# Designing a nanobody against ribosomal protein L30

The target is 50S ribosomal protein L30 from a Deltaproteobacteria bacterium.

Target sequence: MASLIKVTLKRSLSKCTERQRATLQGLGLRRRGGTKVLMDTREIRGMVVLMQHMLDVERFDGEDALRDSARLRKARASA

Starting nanobody, numbered sequentially along the chain: EVQLVESGGGLVQPGGSLRLSCAASGRNIDFDLMGWFRQAPGKGRELVASIVAVNDATYYPDSVEGRFTISRDNAKRMVYLQMNSLRAEDTAVYYCAALAFLSPDEPETYWGQGTQVTVSS

The two are predicted to dock like this:
Amino acid sequence: MASLIKVTLKRSLSKCTERQRATLQGLGLRRRGGTKVLMDTREIRGMVVLMQHMLDVERFDGEDALRDSARLRKARASA
Amino acid sequence: EVQLVESGGGLVQPGGSLRLSCAASGRNIDFDLMGWFRQAPGKGRELVASIVAVNDATYYPDSVEGRFTISRDNAKRMVYLQMNSLRAEDTAVYYCAALAFLSPDEPETYWGQGTQVTVSS
């Protein structure tokens, strides 16, 4: 089973340093509201932790989500 | 409206190979995760390959690892499954599936109609 993370950029990049912008660009995030799915690796977790104040992060199973994405919708609604 | 259409299935002998294709048409949305499932008669759908759109990271269960390869061509909106060293137990209907977040809170899963793969002597 593949362990994945959904990462959403919650804040504007206008006050980020160049290093912070580069980290977010490495995650594929460019603008507020942007969402990306990433493999849950040590490198990706490190980048996410570094920028966690700007991110909304949800771990999920890729097989379950491809089979039925409703669980992802339900989890977000309860938060 | 998004549609996924599989092709490339057929009858093949044990040890043979097949390449499945999945074409996406309709609205041009970015998929975040794509995969292939299979379903044998009387069984549930089983994931056999998945690929993450951001960096093409792949996953395979042990039953097919080393024999199946998922790939994609984003420019053509195509996903492929190369199946080598096929066995009778690989006989199933193979389905393409894709996940997209239309907004951060709106995940949608899209399925193809399936293509039959039969591995028989």

All the structures and binding effects described here are predicted by computation, and none has been measured.

## Round 1: V52F

Swapping V52F in CDR2 is predicted to weaken binding, so we keep the valine. It only grazes the target's L4, V37, L38 and M39, whereas phenylalanine lies against them all. Some new contacts form elsewhere, but the nanobody's D32, L33 and V54 lose touch with target V37, G62 and K36, respectively. The ring may be making room for itself at its neighbours' expense.

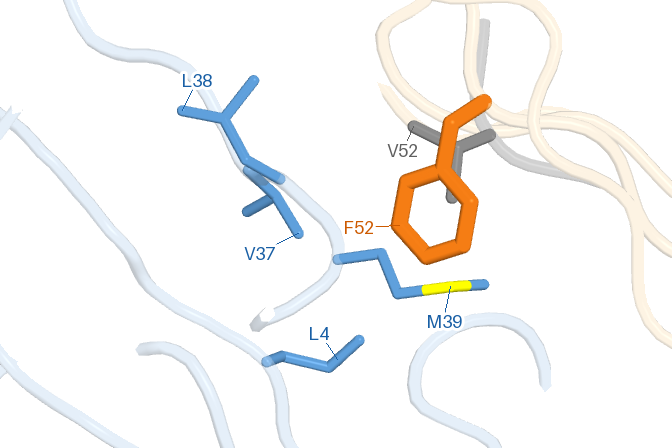
V52F beside target L4, V37, L38 and M39, with the old side chain in gray, the new one in orange and target residues in blue. In every panel, a dashed line is a polar contact in that particular model; a bond that most other predictions lack is treated as absent in the text.

## Round 2: P107R

P107R in CDR3 leaves predicted binding about the same and is not kept. Proline rests against target S69, L72 and R73, with backbone hydrogen bonds to S69 and R73. Arginine trades these for contact with target A65 and brings its positive charge near R73, which loses its salt bridge to the nanobody's E108. New hydrogen bonds from nanobody T109 and W111 to the target backbone may offset the losses.

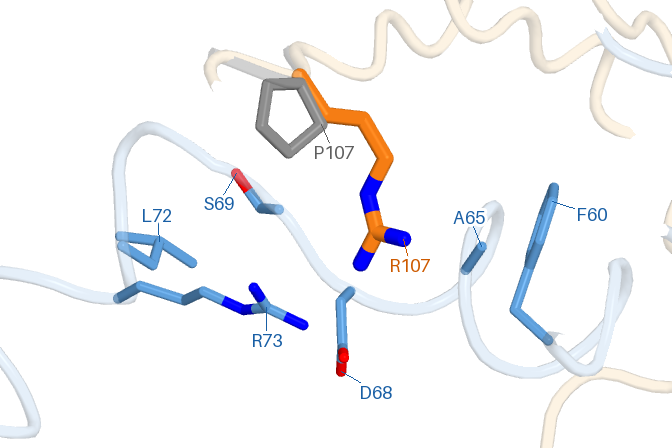
P107R with target A65, S69, L72 and R73.

## Round 3: L99I

In CDR3, L99I is predicted to impair binding, and leucine stays. It sits just at the edge of target F60, A65, L66, S69 and L72, while isoleucine makes firmer contact with A65 and L66. The contacts don't explain the loss, though branching closer to the backbone might suit the loop less well.

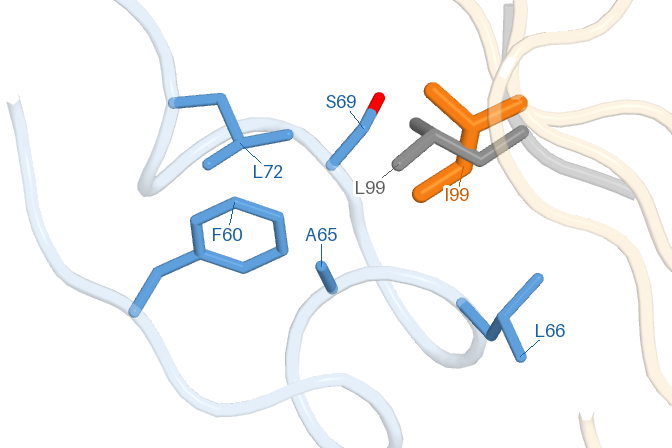
L99I near target F60, A65, L66, S69 and L72.

## Round 4: T109N

T109N, also in CDR3, is predicted to strengthen binding and enters the working design. Threonine touches target L66 and hydrogen-bonds to S69 and the backbone of A65. Asparagine keeps those bonds, adds bonds to the backbones of L66 and S69, and nestles against D68 and S69. Its amide reaches farther than a hydroxyl and can both donate and accept, which probably suits the exposed backbone of this helical stretch.

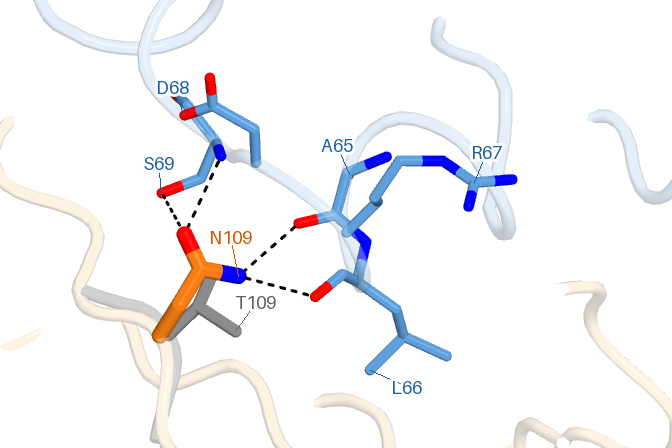
T109N alongside target A65, L66, D68 and S69.

## Round 5: Y59I

The CDR2 swap Y59I makes little difference to predicted binding, so the working design retains tyrosine. The ring covers the target's N-terminal M1 and A2, and the residue hydrogen-bonds to the M1 backbone. Isoleucine lets go of M1, keeps A2 and picks up M39, apparently a fair exchange.

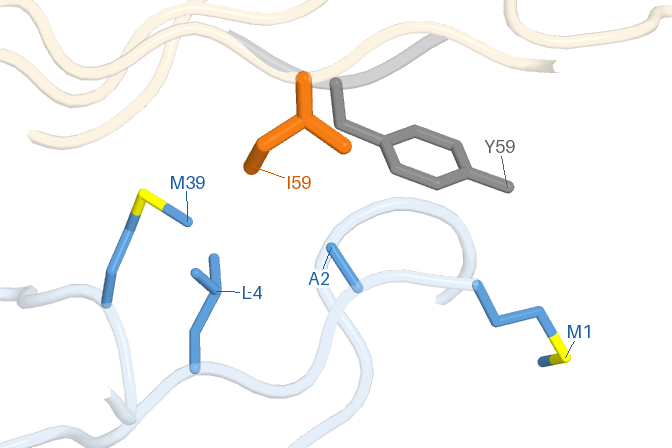
Y59I with target M1, A2 and M39.

## Round 6: D105N

With D105N in CDR3, predicted binding is essentially unchanged, and we stay with aspartate. In the working design it forms a salt bridge with target K6, whereas the neutral asparagine only skims K6, R73 and K74. The ion pair seems to contribute little, perhaps because water competes for both charges.

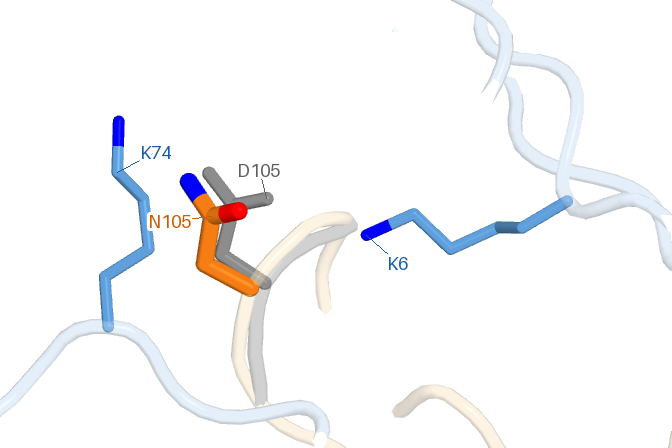
D105N near target K6 and K74.

## Round 7: A98G

A98G in CDR3 is predicted to weaken binding and is set aside. Alanine and glycine both make only marginal contact with target L66, so the interface offers no clear explanation. Glycine may simply leave the base of the loop too flexible.

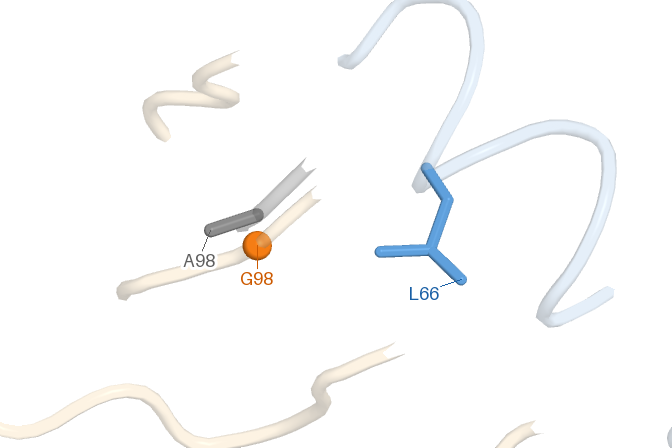
A98G near target L66.

## Round 8: L33I

Binding is predicted to weaken with L33I in CDR1, so leucine remains. It sits against target L4, G62 and L66, bridging a strand and a helix. Isoleucine keeps L4 and L66 but exchanges G62 for V37 and F60. Nearby, nanobody V52 and L99 gain contacts while Y59 loses target A2. As the two side chains are isomers, shape is the likely difference.

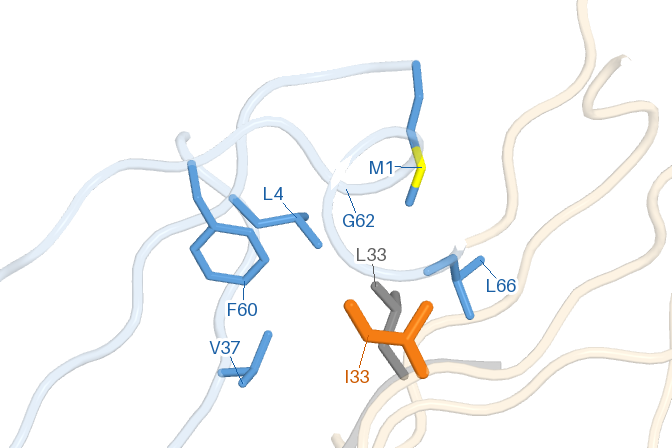
L33I among target L4, V37, F60, G62 and L66.

## Round 9: P104I

At position 104 of CDR3, P104I is predicted to impair binding and is dropped. Both residues contact target T8 and G33, and both make a backbone hydrogen bond to K6. Since the contacts don't account for the result, I suspect proline helps by holding the loop in shape.

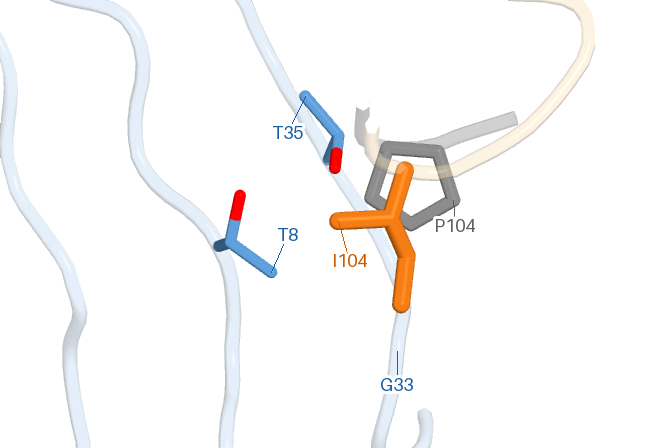
P104I beside target T8, G33 and T35.

## Round 10: P107Q

P107Q is predicted to weaken binding, and the working design keeps its CDR3 proline. Glutamine gives up proline's contacts with target S69, L72 and R73, including the backbone bond to R73, and merely brushes A65 and D68. Nanobody N109 also loses its hydrogen bonds to target S69. Arginine was tolerated here when position 109 was still threonine, but it came with new bonds elsewhere, and glutamine brings no such compensation.

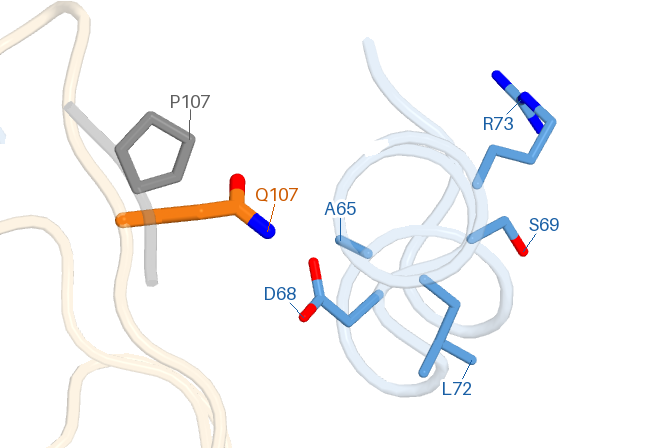
P107Q with target A65, D68, S69, L72 and R73.

## Round 11: L33M

The swap L33M in CDR1 is predicted to impair binding and goes no further. Methionine reaches the same target L4, G62 and L66 as leucine, and nanobody A97 and L99 even gain contact with target L66 and A65. That leaves the loss unexplained, although a more flexible side chain may cost more to immobilize.

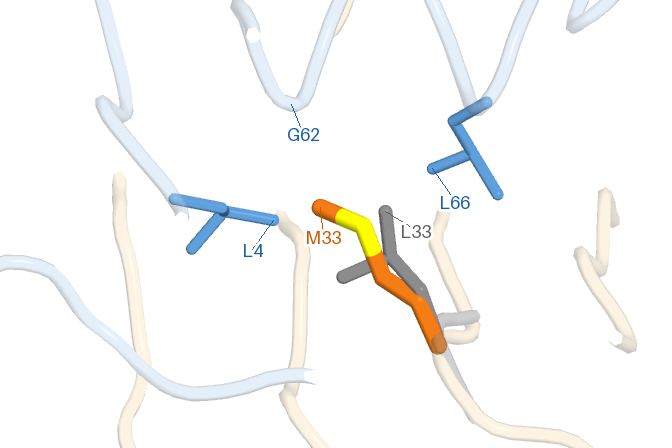
L33M against target L4, G62 and L66.

## Round 12: G35S

G35S in CDR1 has no clear effect on predicted binding, so glycine stays. Neither residue does more than graze target L66. Around them, nanobody V52, L99 and W111 gain interactions, while F37 and N109 lose some. The small side chain appears to be absorbed by rearrangements that roughly cancel.

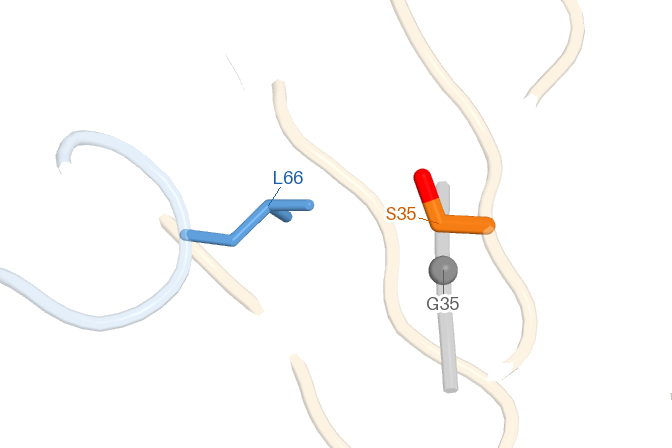
G35S near target L66.

## Round 13: V52E

V52E in CDR2 is predicted to improve binding and is carried forward with T109N. Valine now touches target V37, and glutamate leans on L38 instead. No salt bridge or hydrogen bond appears, so the contacts say little about the gain. A flexible polar side chain may fit beside this strand without the disturbance phenylalanine caused, and its negative charge may suit a target rich in lysine and arginine.

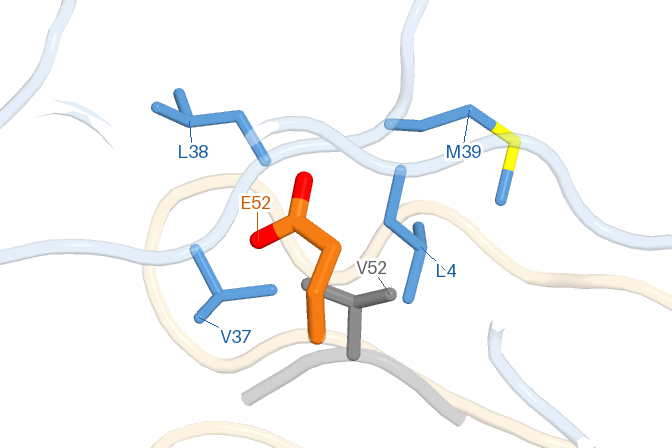
V52E beside target L4, V37, L38 and M39.

## Round 14: L33S

L33S in CDR1 is predicted to weaken binding severely and is discarded. Leucine covers target L4, G62 and L66, but with serine the complex cannot be modelled reliably, so there are no new contacts to read. A small polar residue presumably leaves this nonpolar patch unfilled. Together with isoleucine and methionine, it suggests that both hydrophobic bulk and leucine's particular shape matter.

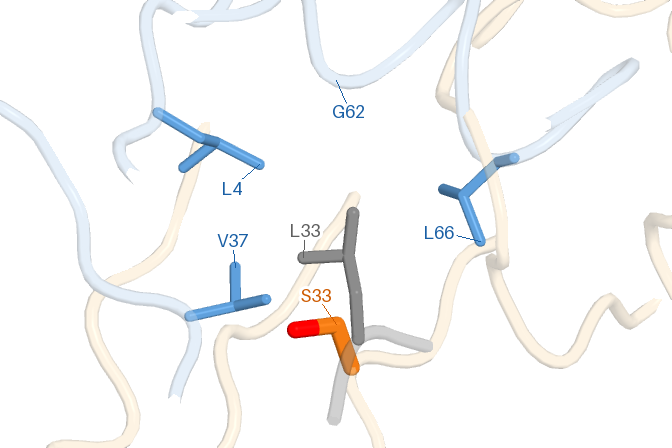
L33S, with the variant laid onto the earlier design's pose, near target L4, V37, G62 and L66.

## Round 15: S50L

For S50L in CDR2, binding is predicted to strengthen, and the swap joins the working design. Serine scarcely reaches target A2 and L66, whereas leucine settles against both and against G62. It probably fills a gap in the same nonpolar patch that nanobody L33 uses. A salt bridge also appears between nanobody E106 and target R76, and may contribute.

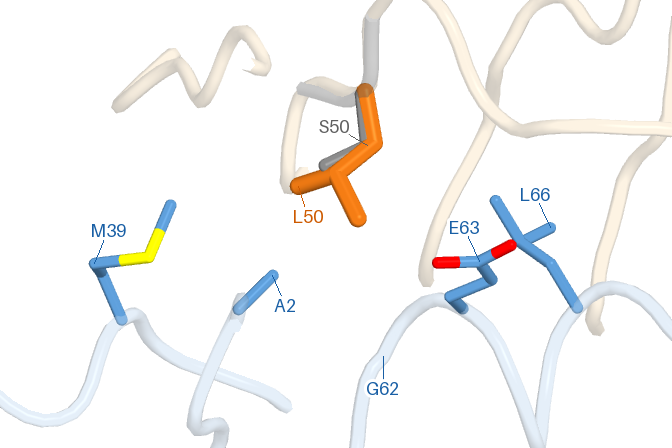
S50L with target A2, G62 and L66.

## Round 16: L50R

L50R is predicted to impair binding sharply, so the CDR2 leucine is retained. Arginine hydrogen-bonds to the backbone of target A2 and touches L4, but abandons G62 and L66. Nanobody Y59 loses its hold on target M1, and D105 its backbone bond to target K74. A long, charged side chain seems a poor match for this space, and the new hydrogen bond does not make up for it.

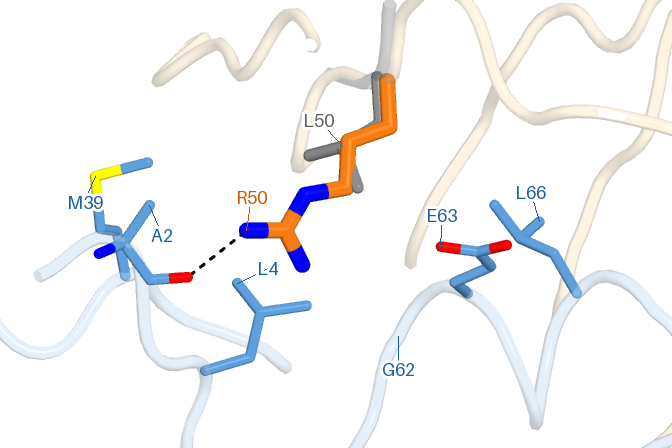
L50R among target A2, L4, G62 and L66.

## Round 17: F101Q

In CDR3, F101Q is predicted to weaken binding greatly, and phenylalanine stays. Its ring spans target K6, T35, V37 and L72, of which glutamine keeps only T35. Nanobody P107 gains a backbone bond to target S69, but P104 loses target T8 and D105 its backbone bond to K74. The ring likely both buries nonpolar surface and steadies the loop around it.

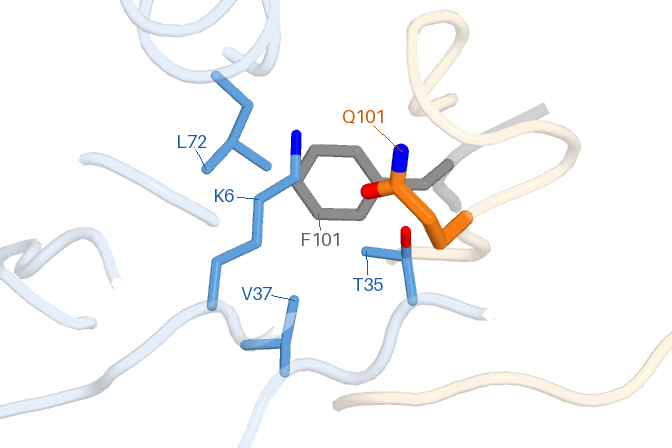
F101Q with target K6, T35, V37 and L72.

## The final design: S50L+V52E+T109N

The best design carries S50L+V52E+T109N. It is predicted to bind far more strongly than the starting nanobody, and its interface is modelled with confidence.

Final sequence: EVQLVESGGGLVQPGGSLRLSCAASGRNIDFDLMGWFRQAPGKGRELVALIEAVNDATYYPDSVEGRFTISRDNAKRMVYLQMNSLRAEDTAVYYCAALAFLSPDEPENYWGQGTQVTVSS

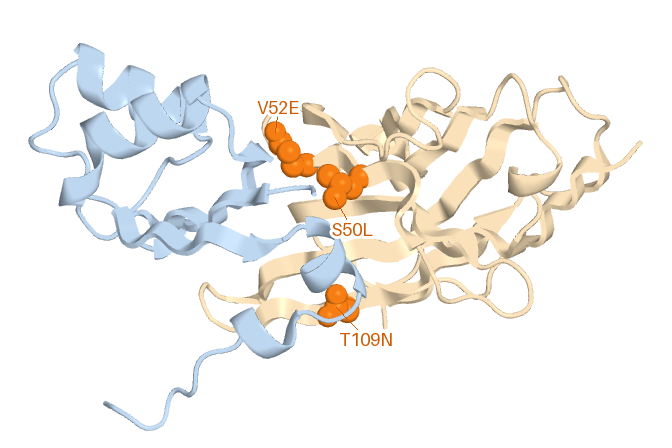
The whole final complex, with the target in pale blue, the nanobody in pale orange and the side chains that differ from the start as orange spheres.

## What this target wants from a binder

The predictions favor well-fitted hydrophobic side chains at the heart of the interface. Leucines at nanobody positions 33 and 50 cover the patch formed by target A2, L4, G62 and L66, and phenylalanine at 101 joins the target's strands to L72. Framework residues F37, R45, L47 and W111 lie along the target's E63 to R67 helix throughout, though no swap tests them.

Around that core, the predictions favor asparagine at nanobody position 109, bonding to the backbone of target A65, L66 and S69, and glutamate at 52, beside target L38. They also support keeping A98, L99 and P104 in CDR3, and P107 over glutamine. Nanobody positions 35, 59 and 105 each tolerate the swap tried there.

The swaps to avoid most, by these predictions, put polar or charged residues into the core: serine at 33, arginine at 50 and glutamine at 101. Added hydrophobic contact is no guarantee either, since phenylalanine at 52 and isoleucine at 99 both touch more of the target yet are predicted to weaken binding.